# Shaping a minibinder against a DUF7723 protein

The target is a DUF7723 domain-containing protein from Bacillota, possibly just one domain of it. Its site combines a short strand with helical surface, mixing hydrophobic and acidic side chains.

Target sequence: MTETDKRRIADAAEMIVGGYAFLKEQGKIKVVNLNMDEPHVMIISPSGEMLESSMDPIEQQVALDIWQEDSEFMEAVDA

Starting binder, 71 residues: NPIREKRREILRFAIEFVKEHVEFLREQGYSDEEIIEIFFEITKELFEKLNVPFEEEYVYWLIKKIVRKTQ

Structure prediction before any mutation:
């Protein structure tokens, strides 16, 4: 991903924590690791279940931990 | 983890505080960028006083999102 691609994703994100961008898509959450130059993506349900992933297991756990702790702020910002 | 709990409480407070006061600051003639900076500094001081690590870019992004959403 170019810096322009990363900026576009970050601007569209509902939440960004630790370089992980969280976007609402079709009733699911798309997570993009912006710390990487390659597209590392995870799809989770609103309840926090991993549905799809191109992330490695460490990235997955980091993203899931962020979601568990910070998803309430995503909702609070949008309310 | 007490630090994690404090972080959560500070963030909840900051989000609500920004939402409650953004319109007042606009009525006083402040620009959105000035408003973001004001809330950023207030929130930063709260993290520092409570000895909670300050996540500069995350907090800035949260405040910016709220301020822009209330236009």

Binder helix 1 lies along the target helix bearing Glu69, Asp70, Glu72, Phe73, Ala76 and Val77. Binder helix 3 meets both that helix and the target strand from Glu14 to Val17.

Every structure and binding effect described here is computed, not measured. Each candidate makes one substitution in the template, the best binder so far.

## 1. What does p.Tyr58Met do in helix 3?

Prediction: p.Tyr58Met is expected to bind far better, and becomes the template. Tyrosine rests against target Met15, Val17 and Asp70; methionine keeps the last two and trades Met15 for Phe73. A flexible hydrophobic chain may fit between the target's strand and helix more easily than a rigid ring. Nearby, binder Glu57 gains contact with target Ile16.

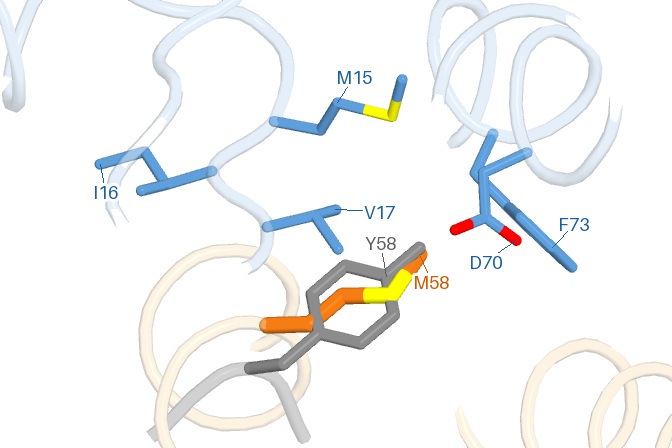
Close-up of p.Tyr58Met, with the old side chain gray, the new one orange, and target residues including Met15, Val17, Asp70 and Phe73 blue. Dashes in these pictures mark polar contacts in a single prediction; the description keeps to bonds found in a majority of the models.

## 2. How does p.Trp61Val fare one turn along?

Prediction: p.Trp61Val improves modelled binding and joins Met58 in the template. Tryptophan touches target Ala10, Asp11 and Ile16, whereas valine sits on Met15 and Ile16. Binder Leu62 now reaches target Phe73, and binder Glu55 replaces Glu57 in hydrogen bonding to target Gly18. The compact side chain may let helix 3 settle more snugly.

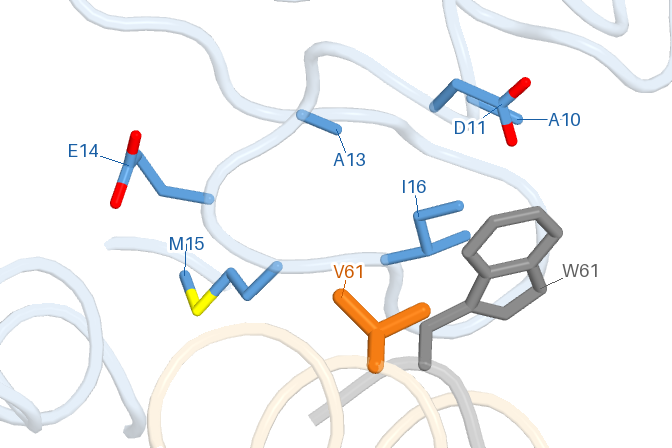
The p.Trp61Val substitution beside target Ala10, Asp11, Met15 and Ile16.

## 3. What happens with p.Arg8Pro in helix 1?

Prediction: p.Arg8Pro is predicted to bind far worse. Arginine forms a salt bridge with target Glu69 and leans on Phe73, while the candidate has no reliably modelled position. Proline removes the charge and probably distorts the helix.

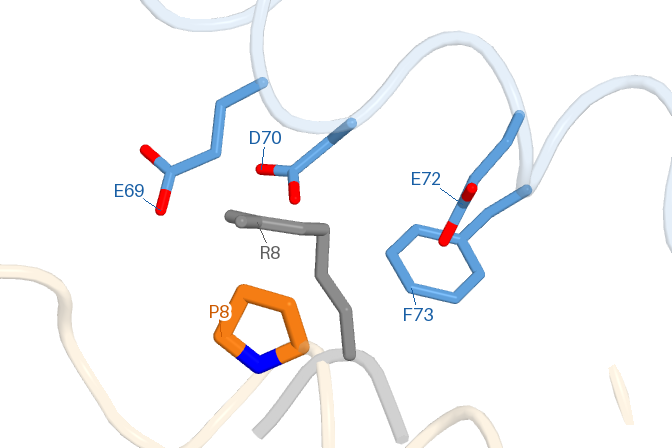
The p.Arg8Pro substitution with target Glu69 and Phe73.

## 4. How does p.Met58Phe compare?

Prediction: computed binding is far worse with p.Met58Phe. The ring keeps target Val17 and Phe73 but exchanges Asp70 for Met15. Binder Glu55 loses its bond to target Gly18, and binder Leu62 leaves target Phe73. Both aromatics trail methionine here, suggesting that shape matters beyond hydrophobicity.

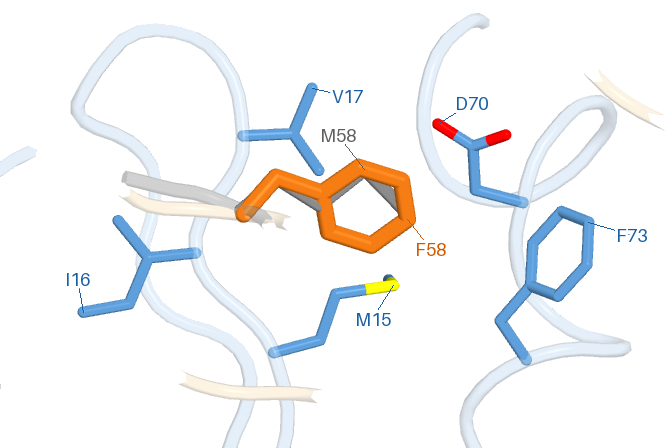
The p.Met58Phe substitution among target Met15, Val17, Asp70 and Phe73.

## 5. What follows from p.Arg8Met?

Prediction: p.Arg8Met is expected to bind far worse. No dependable complex emerges. Methionine is long and suits helices, but cannot reproduce arginine's salt bridge to target Glu69, so the missing charge is a likely cause.

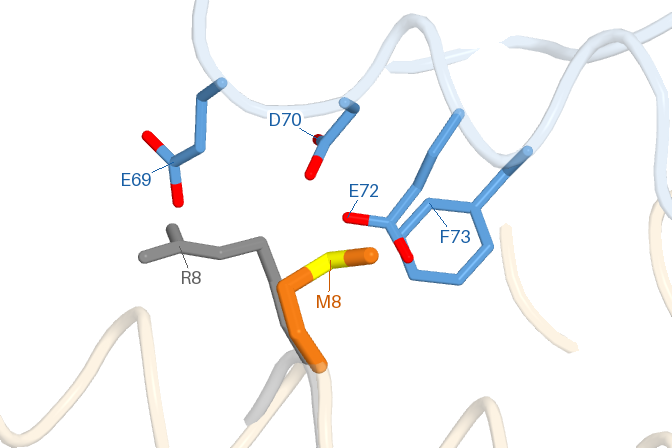
The p.Arg8Met candidate overlaid on the template's pose, near target Glu69 and Phe73.

## 6. What does p.Arg12Val change in helix 1?

Prediction: p.Arg12Val worsens modelled binding. Arginine pairs with target Glu72 and lies against Phe73; valine only grazes them, probably because it is too short. Binder Arg8 also shifts to target Glu72, leaving Glu69 and Phe73.

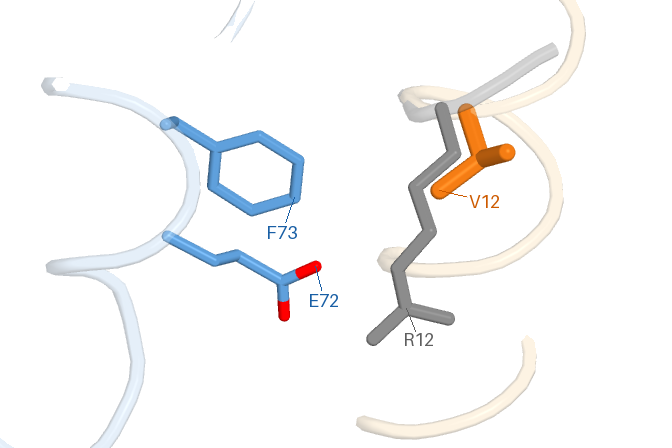
The p.Arg12Val substitution facing target Glu72 and Phe73.

## 7. Where does p.Val61Met lead?

Prediction: p.Val61Met is predicted to bind far worse. Valine nestles against target Met15 and Ile16, but this candidate cannot be placed with confidence. A longer, unbranched chain may fit the strand poorly, though there are no contacts to confirm it.

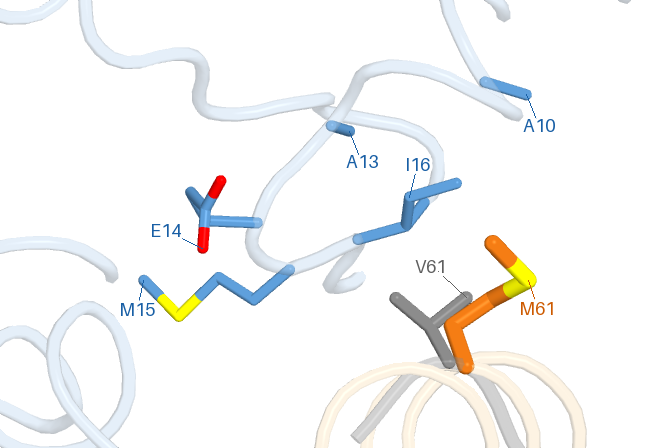
The p.Val61Met candidate overlaid on the template's pose, near target Met15 and Ile16.

## 8. What about p.Arg4Val, early in helix 1?

Prediction: the model has p.Arg4Val binding worse. Valine still touches target Glu69 but loses arginine's salt bridge to it, and binder Arg8 moves its own bridge from that glutamate to target Glu72. Reduced charge pairing plausibly explains the cost.

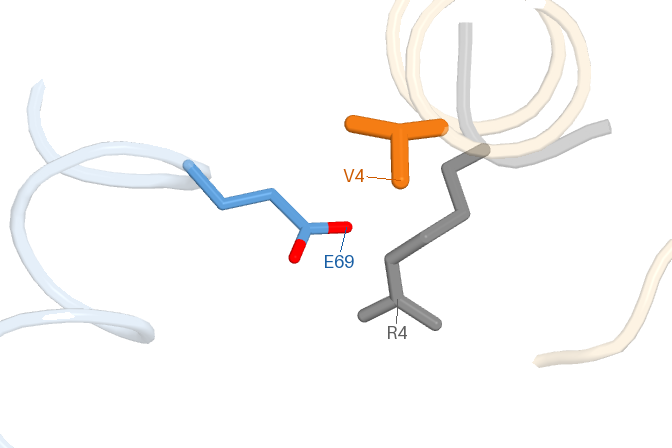
The p.Arg4Val substitution beside target Glu69.

## 9. How does helix 3 respond to p.Leu62Phe?

Prediction: far worse binding is expected from p.Leu62Phe. Both side chains contact target Phe73, but with the ring present, binder Met58 loses target Asp70 and Phe73. The extra bulk may displace this neighbour. Binder Lys69 also approaches target Lys24, a potentially repulsive pairing.

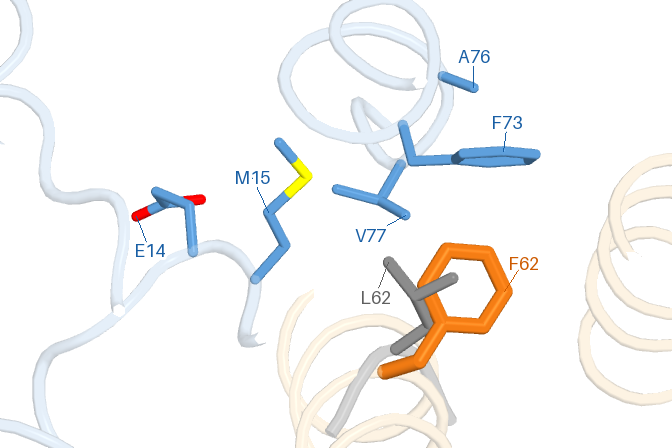
The p.Leu62Phe substitution near target Met15, Phe73 and Val77.

## 10. What does p.Glu55Gln do in the loop?

Prediction: p.Glu55Gln is computed to bind far worse. Glutamate touches target Val17 and hydrogen bonds to the Gly18 backbone; the candidate's placement is uncertain. Glutamine is similar in size, so the charged carboxylate may be the better backbone partner.

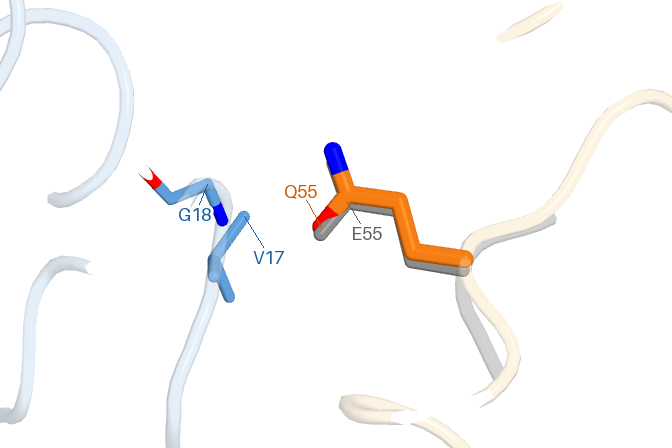
The p.Glu55Gln candidate overlaid on the template's pose, near target Val17 and Gly18.

## 11. How does p.Val61Phe fare?

Prediction: with p.Val61Phe, modelled binding is worse. The ring keeps target Ile16 but swaps Met15 for Ala10, much like the earlier tryptophan, and binder Glu55 loses its bond to target Gly18. Valine's compact shape seems preferred, although size alone cannot explain why methionine costs more than phenylalanine.

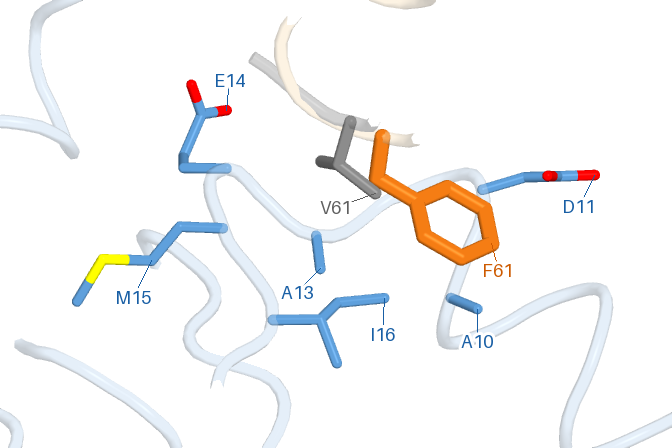
The p.Val61Phe substitution beside target Ala10, Met15 and Ile16.

## 12. What comes of p.Arg12Tyr?

Prediction: p.Arg12Tyr is expected to bind far better, and enters the template alongside Met58 and Val61. Tyrosine replaces the salt bridge to target Glu72 with a hydrogen bond and lies across Glu72, Phe73 and Ala76. It seems to offer both broad packing and a polar tip, which valine lacks. Binder Ile15 gains target Val77, and binder Arg8 switches its salt bridge from target Glu69 to Glu72.

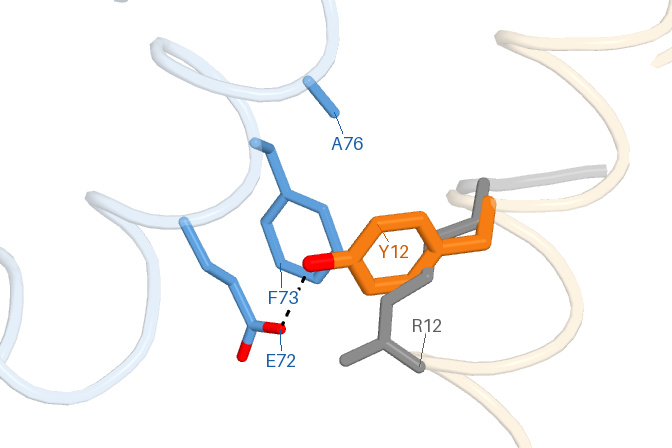
The p.Arg12Tyr substitution with target Glu72, Phe73 and Ala76.

## 13. What is the effect of p.Arg8His?

Prediction: p.Arg8His makes computed binding far worse. Histidine touches target Glu69 and Phe73 and hydrogen bonds to Asp70, but the Glu72 salt bridge disappears. Binder Tyr12 and Ile15 both lose target Ala76. A shorter, mostly neutral side chain apparently cannot stand in for arginine.

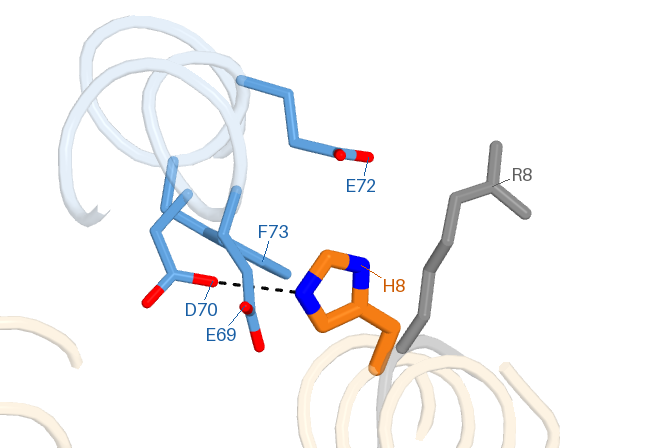
The p.Arg8His substitution among target Glu69, Asp70, Glu72 and Phe73.

## 14. How does p.Arg8Tyr compare?

Prediction: p.Arg8Tyr is predicted to bind far worse. Arginine engages target Glu72 and Phe73, whereas tyrosine yields no trustworthy arrangement. Together with proline, methionine and histidine, this points to a need for a long, positive side chain.

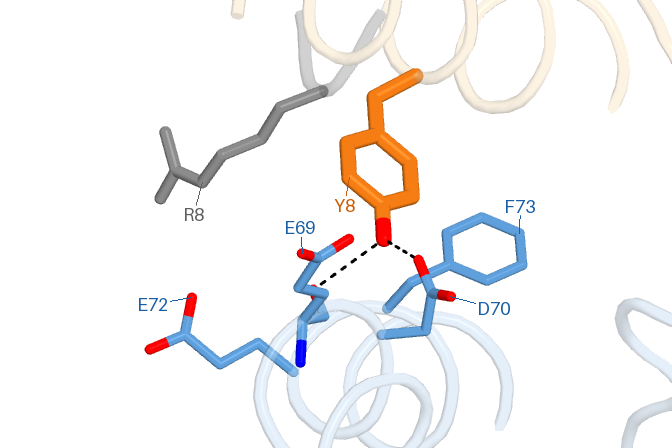
The p.Arg8Tyr substitution with target Glu72 and Phe73.

## 15. What does p.Lys64Asp do in helix 3?

Prediction: modelled binding is far worse for p.Lys64Asp. Lysine only brushes target Asp11, yet the candidate finds no convincing position. Aspartate could be repelled by that acidic residue.

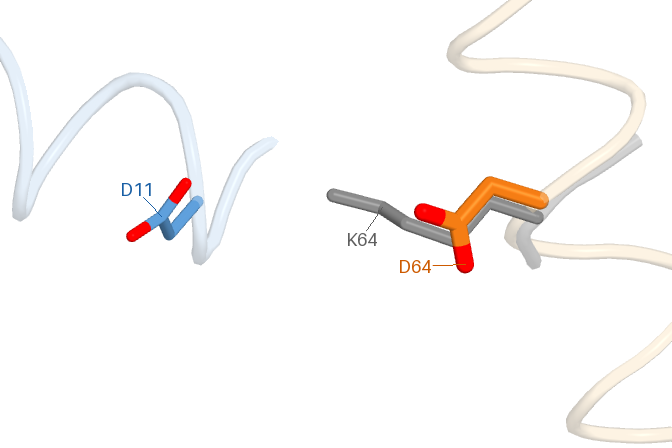
The p.Lys64Asp candidate overlaid on the template's pose, near target Asp11.

## 16. What happens with p.Glu57Asp in helix 3?

Prediction: p.Glu57Asp is expected to bind about the same, so the template keeps glutamate. Either acid rests on target Ile16, suggesting some tolerance in length. Binder Met58 gains a backbone hydrogen bond with target Ile16, and binder Lys64 a salt bridge with target Asp11, without evident benefit.

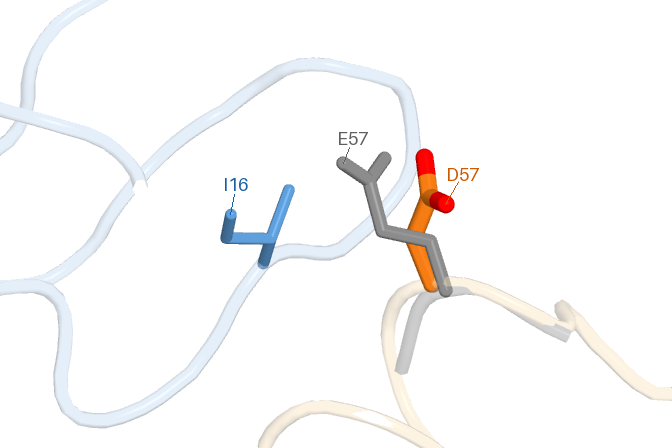
The p.Glu57Asp substitution beside target Ile16.

## 17. Where does p.Lys64Ile lead?

Prediction: p.Lys64Ile is computed to bind far worse. No reliable complex results, and lysine's marginal contact with target Asp11 does little to explain this. Since isoleucine is neutral, repulsion cannot account for both results here; lysine may supply longer-range attraction to the acidic target.

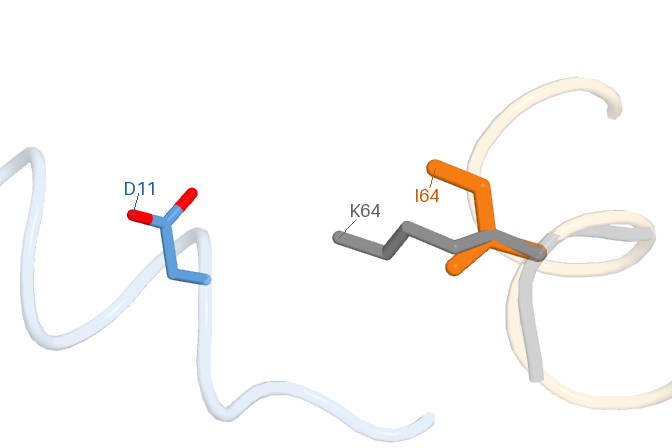
The p.Lys64Ile candidate overlaid on the template's pose, near target Asp11.

## What does this target want from a binder?

The best design overall is p.Arg12Tyr + p.Tyr58Met + p.Trp61Val. It is predicted to bind far better than the start, with a confidently modelled interface.

Final sequence: NPIREKRREILYFAIEFVKEHVEFLREQGYSDEEIIEIFFEITKELFEKLNVPFEEEMVYVLIKKIVRKTQ

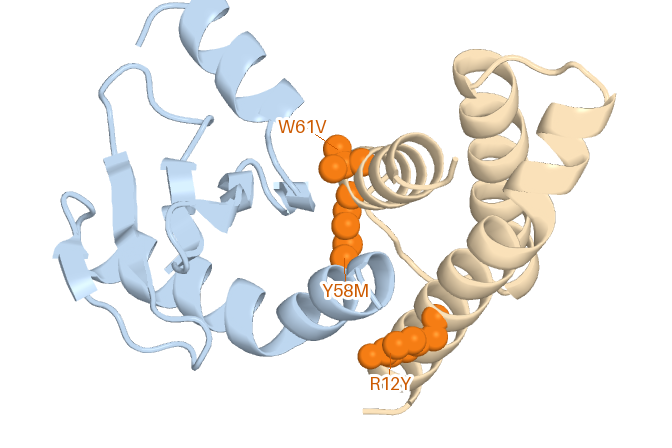
The whole final complex, with the target pale blue, the binder pale orange and the side chains that differ from the start as orange spheres.

On binder helix 1, the predictions favor arginines at positions 4 and 8, which with Arg7 face target Glu69, Asp70 and Glu72. They favor tyrosine at 12, which joins binder Leu11 and Ile15 over target Phe73.

In the binder's loop and helix 3, they favor glutamate at 55 for the target backbone, flexible methionine at 58, compact valine at 61, leucine at 62 and positive lysine at 64. Either acid serves at 57.

They argue against removing the binder's charges at 4, 8, 55 or 64, shortening 12 to valine, lengthening 61 to methionine, or placing aromatic rings at 58, 61 or 62.